# Point mutations in a minibinder against a Methanobrevibacter winged helix DNA-binding protein

Target, the winged helix DNA-binding protein: MKDSEKIIIEFIKLSKNREKIFKALDGETLKPTDISKKTNIHSNNVSRILSQLREKGLVRLLNPETKRGRLYELTDYGKEILNLMKSQD

Starting minibinder, 88 residues: NNAVDESKLTPFEREAVAEFRRLIRKYMGSSEAVIRRLLAKYRRSLRRRAKENGADWDDVKYLLFAVALAAGPPARNFLLIYADVFRR

Predicted structure:
Amino acid sequence: MKDSEKIIIEFIKLSKNREKIFKALDGETLKPTDISKKTNIHSNNVSRILSQLREKGLVRLLNPETKRGRLYELTDYGKEILNLMKSQD
Amino acid sequence: NNAVDESKLTPFEREAVAEFRRLIRKYMGSSEAVIRRLLAKYRRSLRRRAKENGADWDDVKYLLFAVALAAGPPARNFLLIYADVFRR
Repeated sequence: MKDSEKIIIEFIKLSKNREKIFKALDGETLKPTDISKKTNIHSNNVSRILSQLREKGLVRLLNPETKRGRLYELTDYGKEILNLMKSQD
Repeated sequence: NNAVDESKLTPFEREAVAEFRRLIRKYMGSSEAVIRRLLAKYRRSLRRRAKENGADWDDVKYLLFAVALAAGPPARNFLLIYADVFRR
């Protein structure tokens, strides 16, 4: 495993909430409210963590022009990292 | 972006960054056991101070992760141990 991959995995695991949100997007395209319901994490924390994940290239926003119902999903990089995390478990 | 923007830090966050940079410089070449013991003690003190200052613990952990990442390859082992210790 590359050092960059080890680092990004540790970044995800550093926050229990970030790890939950990242894993909730496995095979899913979800709104922040759906993620909040699925993870039981307050919506303002969900939005902040999604921004952090997006900044790292792990998550993308599909419809940035929409005021409501913003949809998030894993990028190809995010899917690769999630698969690496599963192989460690 | 992994860069730390110090212009937007609270006084507590600025202090924590300065402390953590000193710990990295002093201990990044130490054994894993030494680094773990140091960081476990620091985590306990920092978490208490974060609560006292109204700082979100996950935000503080992310800030310090960014500091260690910005320190580059020589601090890589320290960063990985930090993340392992602080995720608890």

The site was a mostly helical face of the target, where the hydrophobic Ile7, Phe11 and Leu14 lay among charged residues such as Asp3, Lys6, Glu10, Lys13, Arg18 and Arg48, with Ser15 in an adjoining loop. The binder met this face with its third and fourth helices, placing its Phe65 against the hydrophobic patch.

All structures and binding outcomes here were predicted by modeling, and none was measured. Each design was compared with the parent sequence, meaning the best one up to that point.

## Design 1: D58Q

Carrying D58Q, the binder was predicted to attach to the target far less firmly. Asp58, in binder helix 3, had rested against target Ser15 and formed a hydrogen bond with it. With glutamine, no reliable complex emerged. Glutamine can also form hydrogen bonds, so its extra length or missing charge may have been the difficulty.

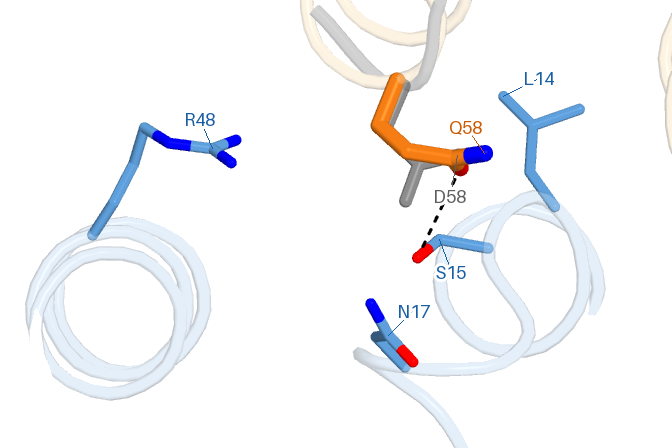
D58Q near target Leu14, Ser15, Asn17 and Arg48, with the old side chain in gray, the new one in orange and target residues in blue. Here and below, any dashes link polar atoms that lie close in one sampled model; a bond that most other predictions lack is treated as absent in the text.

## Design 2: K61W

K61W seemed to diminish predicted affinity sharply. Lys61 of binder helix 3 had lain against target Leu14 and donated a hydrogen bond to its backbone, whereas the tryptophan variant could not be placed with confidence. A rigid, bulky ring probably could not replace a flexible chain with a polar tip.

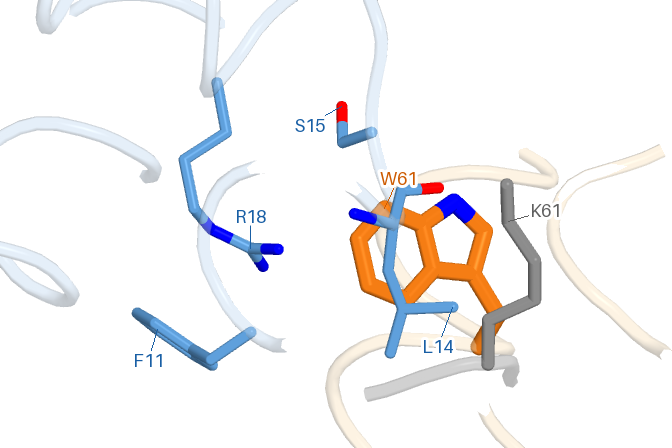
K61W with target Phe11, Leu14, Ser15 and Arg18.

## Design 3: Y62A

Y62A made essentially no difference to computed complex formation. In binder helix 3, Tyr62 had contacted target Phe11 and Gln52 and hydrogen-bonded to Glu55. Alanine only grazed target Leu14, Arg18 and Gln52. Elsewhere, binder Asp59 gained packing against target Arg48, and binder Arg87 lost its packing against target Leu14. The ring apparently contributed little on balance, and the parent sequence was kept.

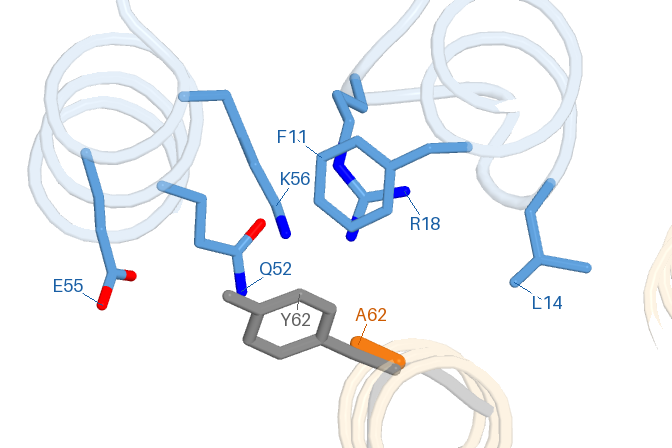
Y62A among target Phe11, Leu14, Arg18, Gln52, Glu55 and Lys56.

## Design 4: L80V

With L80V, the binder was expected to hold the target much less firmly. Leu80, in binder helix 4, had sat against target Lys6 and Ile7, and valine left the binding mode uncertain. Being shorter, valine may have failed to reach this surface. Its branch near the backbone also suits a helix less well.

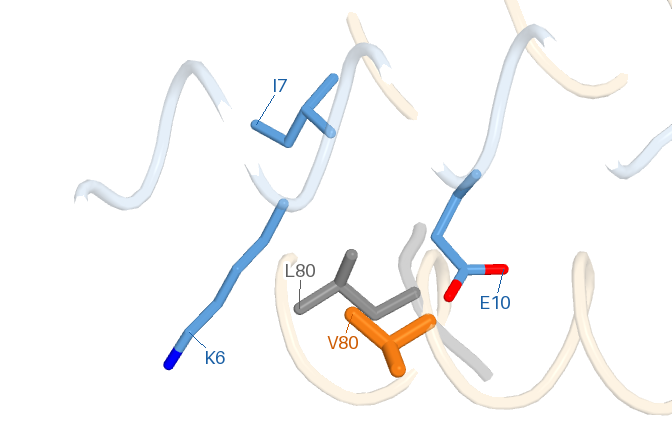
L80V beside target Lys6, Ile7 and Glu10.

## Design 5: D58Y

D58Y appeared to lower modeled affinity greatly. No dependable arrangement was found for the variant, so nothing could be seen to replace the hydrogen bond from binder Asp58 to target Ser15. Together with the glutamine result, this suggested a preference for a short, acidic side chain beside the target loop.

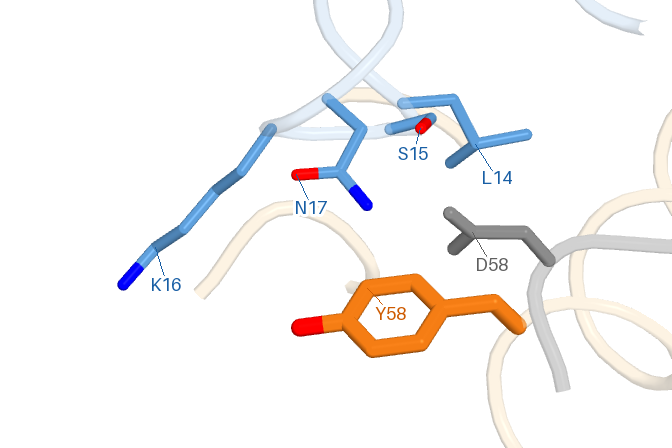
D58Y with target Leu14, Ser15, Lys16 and Asn17.

## Design 6: R87Q

For R87Q, the predicted consequence for complex formation was a large loss. Arg87 of binder helix 4 had formed a salt bridge with target Glu10 and lain along Lys13 and Leu14. Glutamine removed a positive charge close to target Lys13, yet gave no trustworthy complex. Arginine's salt bridge and reach probably outweighed that repulsion.

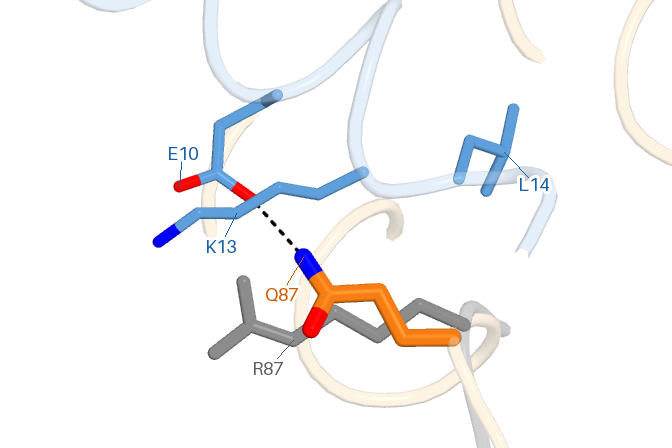
R87Q near target Glu10, Lys13 and Leu14.

## Design 7: G29S

Carrying G29S, the binder was predicted to attach about as firmly as before. Neither glycine nor serine at this binder loop position made lasting contact with the target, which fitted the outcome. Binder Arg87 lost its packing against target Leu14 at no evident cost. The mutation was not kept.

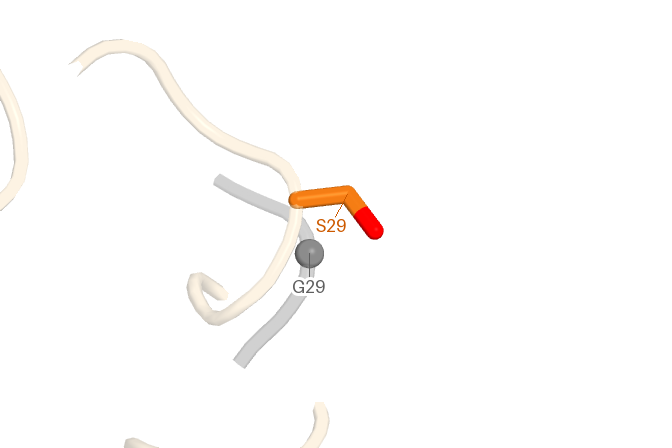
G29S, with no target residue close enough to be drawn.

## Design 8: L80F

L80F seemed to enhance predicted affinity greatly. In binder helix 4, Phe80 kept leucine's contacts with target Lys6 and Ile7 and extended to Glu10, against which binder Phe65 now packed as well. The binder gave up the hydrogen bond from Tyr62 to target Glu55, the salt bridge from Arg76 to target Asp3, and the packing of Leu79 against target Ile7.

The broad ring plausibly covered target Ile7 and the carbon segments of its charged neighbors well enough to outweigh those losses, a reading consistent with the poor result for the smaller valine. This design became the parent sequence.

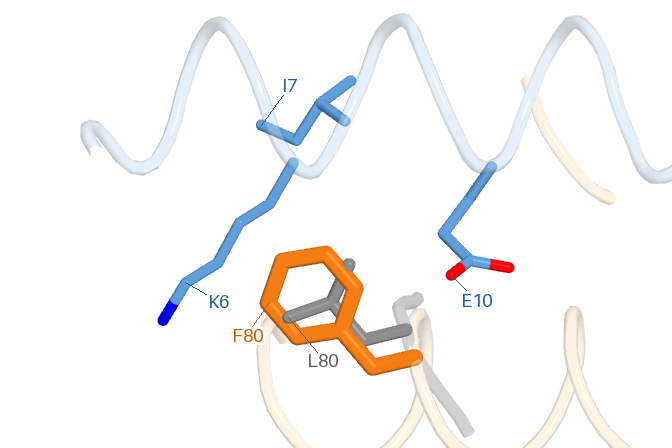
L80F beside target Lys6, Ile7 and Glu10.

## Design 9: A83R

A83R brought a large loss in computed complex formation. Ala83 of binder helix 4 had sat directly against target Glu10. Arginine might in principle pair with that glutamate, but the variant had no well-defined position on the target. There was probably too little room for so long a side chain.

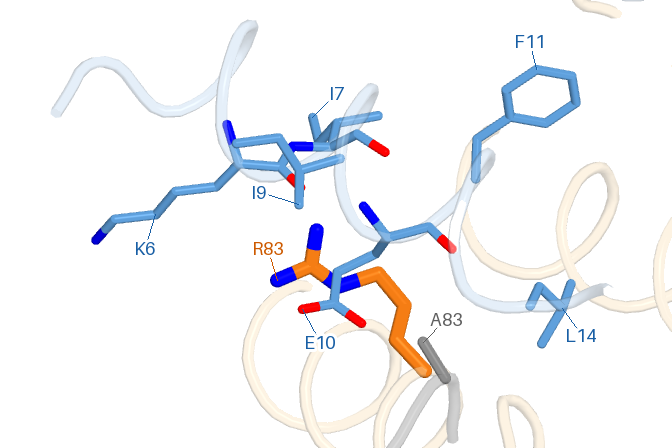
A83R laid onto the earlier design's pose, with target Lys6, Ile7, Ile9, Glu10, Phe11 and Leu14.

## Design 10: R88Q

With R88Q, the binder was expected to attach with roughly equal firmness. Its last residue had no persistent contact with the target as either arginine or glutamine. Unlike the same substitution at neighboring position 87, this one removed no salt bridge to the target. The parent sequence stayed as it was.

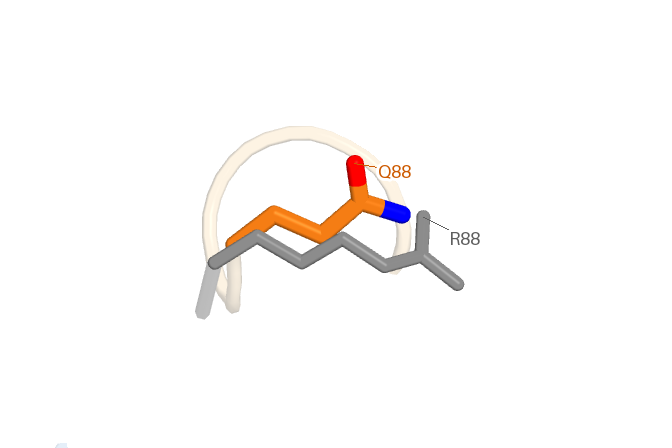
R88Q, with no target residue near enough to appear.

## Design 11: Y82D

Y82D appeared to cut modeled affinity severely. Tyr82, in binder helix 4, had leaned on target Leu14, and the aspartate variant yielded no credible bound structure. A short, charged side chain would be a poor substitute for an aromatic ring against leucine, which may explain the result.

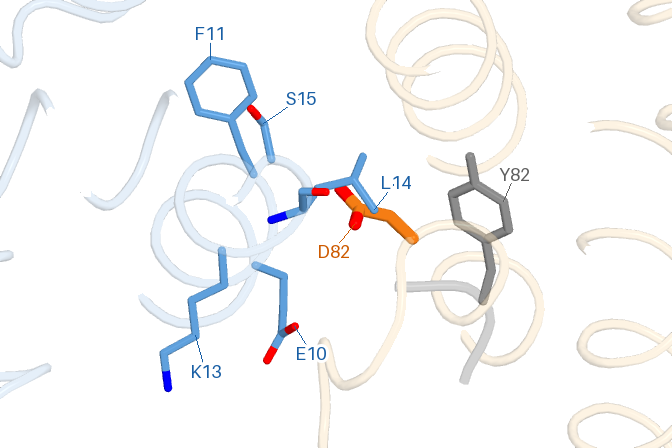
Y82D laid onto the earlier design's pose, with target Glu10, Phe11, Lys13, Leu14 and Ser15.

## Design 12: L79G

Carrying L79G, the binder was predicted to attach far less firmly. Binder Leu79 had only brushed target Ile7 in the parent sequence, so direct contact hardly explained why the variant lacked a reliable placement. Glycine may have destabilized helix 4 or removed support from neighboring interface residues.

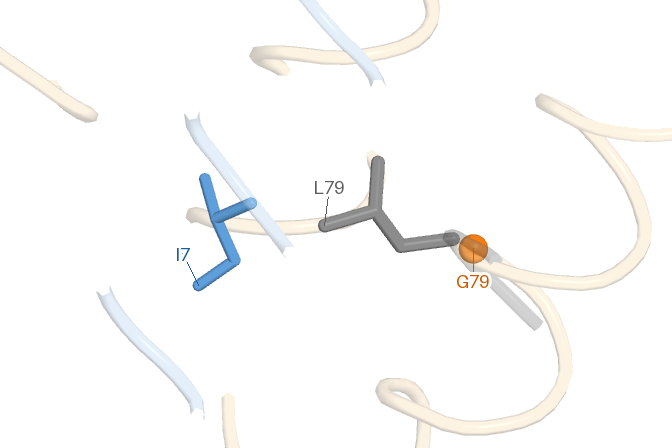
L79G near target Ile7.

## Design 13: F86W

F86W seemed to diminish predicted affinity markedly. Both rings, on binder helix 4, made only glancing contact with target Leu14, but binder Phe80 lost its packing against target Glu10. The larger tryptophan may have shifted the helix, although so small a change in contacts did not account for the size of the drop.

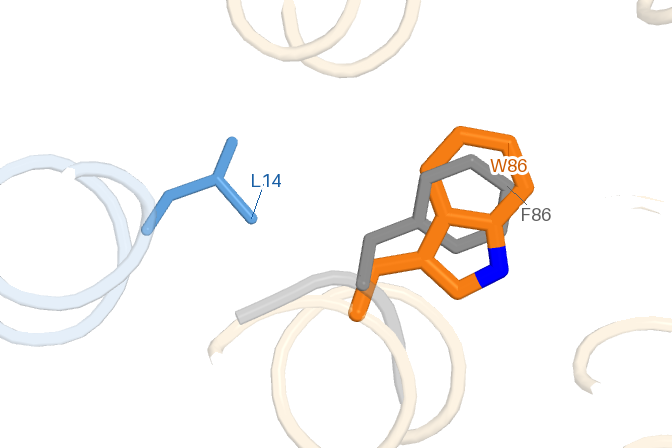
F86W near target Leu14.

## Design 14: A83L

For A83L, the modeled consequence for complex formation was a large loss. Leucine kept alanine's contact with target Glu10 and added Leu14, while binder Leu79 and Phe80 gained packing against target Ile7 and Asp3, respectively. However, binder Phe65 and Phe80 both lost their packing against target Glu10, as did binder Leu69 against target Ile7. The added bulk seemingly wedged the surfaces into a poorer fit despite the new contacts.

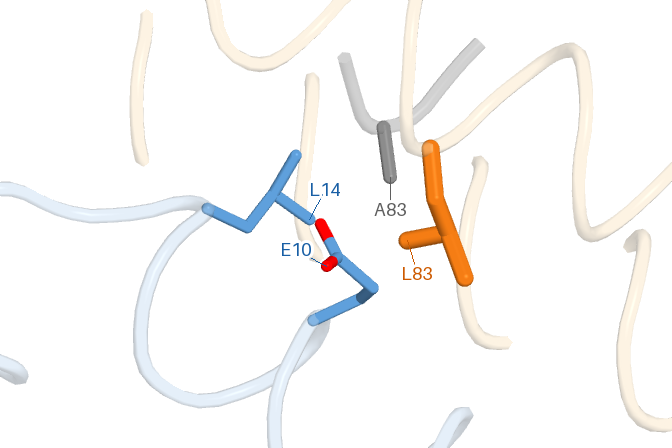
A83L with target Glu10 and Leu14.

## Design 15: A83N

With A83N, the binder was expected to hold on much less firmly. Where binder Ala83 had fitted against target Glu10, asparagine left the complex poorly defined. Charged, hydrophobic and neutral polar replacements had all fared badly, and all were larger than alanine, pointing to size as the likely constraint.

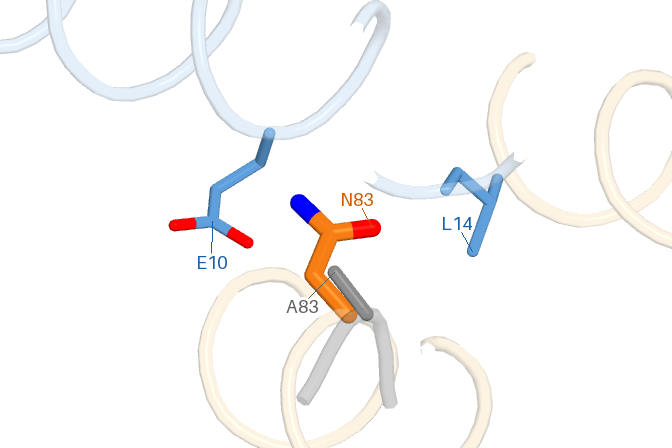
A83N with target Glu10 and Leu14.

## Design 16: D58L

D58L appeared to reduce computed affinity steeply. Leucine branches much like aspartate, but its side chain cannot form the hydrogen bond that binder Asp58 had made with target Ser15, and no convincing complex resulted. Glutamine, tyrosine and leucine all lacked the compact carboxylate that this position seemed to need.

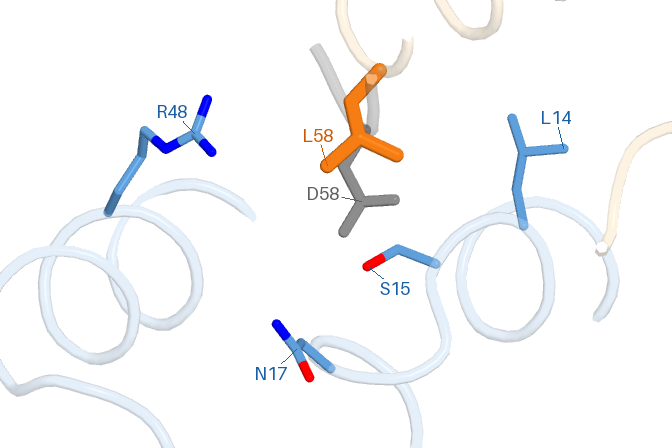
D58L near target Leu14, Ser15, Asn17 and Arg48.

## Design 17: D84R

D84R produced a gain in predicted complex formation. At this position in binder helix 4, both aspartate and arginine only skimmed target Glu10, and binder Phe80 lost its packing against that residue, so the contacts alone did not explain the gain. Replacing a negative charge with a positive one near the glutamate may have turned repulsion into attraction. The parent sequence now carried L80F+D84R.

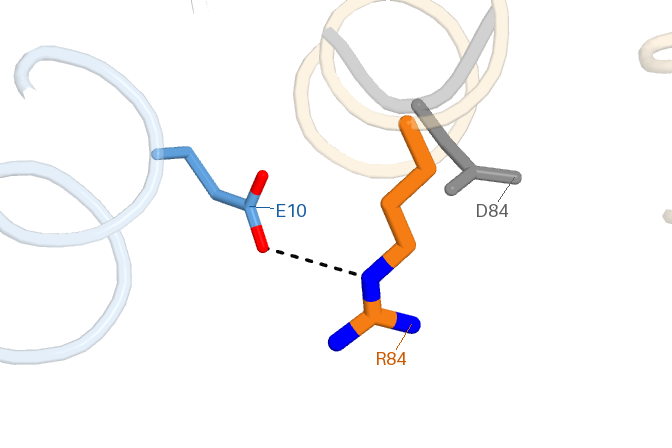
D84R near target Glu10.

## Design 18: R76Y

Carrying R76Y, the binder was predicted to attach with about the same firmness. Arg76 of binder helix 4 had rested on target Ile7. Tyrosine kept that contact and added target Asp3, while binder Tyr62 gained a hydrogen bond to target Lys56. Either side chain apparently covered Ile7 adequately, and the extra contacts brought no clear benefit. The mutation was not carried forward.

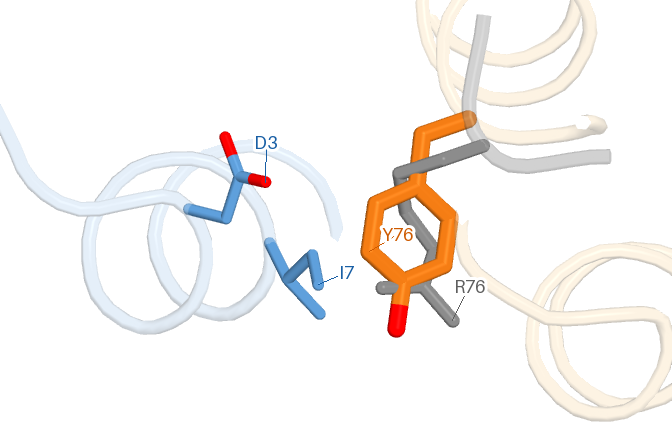
R76Y beside target Asp3 and Ile7.

## Design 19: Y62D

Y62D seemed to enhance modeled affinity greatly. In binder helix 3, Tyr62 had lain against target Phe11, whereas Asp62 formed a salt bridge with target Arg18. Removing the ring with alanine had changed little in the starting sequence, so the gain probably came from the new charge pair. The mutation was kept.

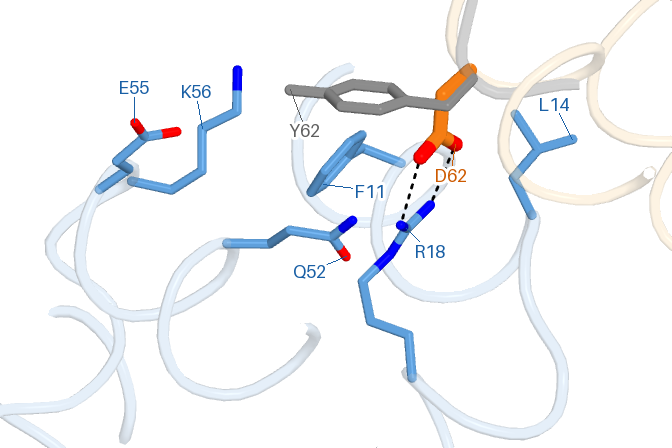
Y62D among target Phe11, Leu14, Arg18, Gln52, Glu55 and Lys56.

## L80F+D84R+Y62D

The best design overall carried L80F+D84R+Y62D: NNAVDESKLTPFEREAVAEFRRLIRKYMGSSEAVIRRLLAKYRRSLRRRAKENGADWDDVKDLLFAVALAAGPPARNFLFIYARVFRR

It ranked far above the starting sequence in predicted binding, and its interface was modeled with confidence. In this complex, binder Arg84 formed a salt bridge with target Glu10 and binder Phe80 packed against that glutamate, although neither contact had been present when D84R was first introduced.

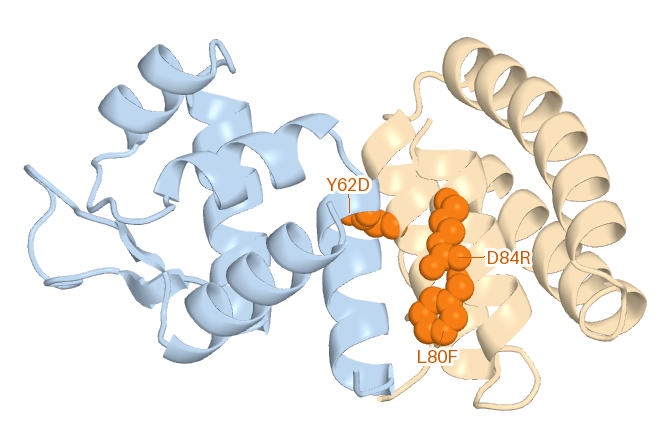
The whole final complex, with the target in pale blue, the binder in pale orange and the side chains that differ from the start as orange spheres.

## What this target wants from a binder

The predictions favored aromatic cover over the target's hydrophobic patch. Binder Phe80 spanned target Lys6, Ile7 and Glu10, and binder Tyr82 met target Leu14. Binder Phe65 and Leu69 also lay on the patch, though neither was varied.

Around this center, the predictions favored matched polar partners. On binder helix 3, these were Asp58 for target Ser15, Asp62 for target Arg18 and Lys61 for the backbone of target Leu14, with the untested Asp59 pairing with target Arg48. On binder helix 4, Arg84 and Arg87 supplied positive charge for target Glu10.

The predictions disfavored enlarging binder Ala83, placing tryptophan at 61 or 86, shortening residue 80 to valine, and introducing glycine at 79 or aspartate at 82. They also went against every tested replacement of binder Asp58 and Arg87. Binder positions 29, 76 and 88 tolerated the substitutions tried, with no computed advantage.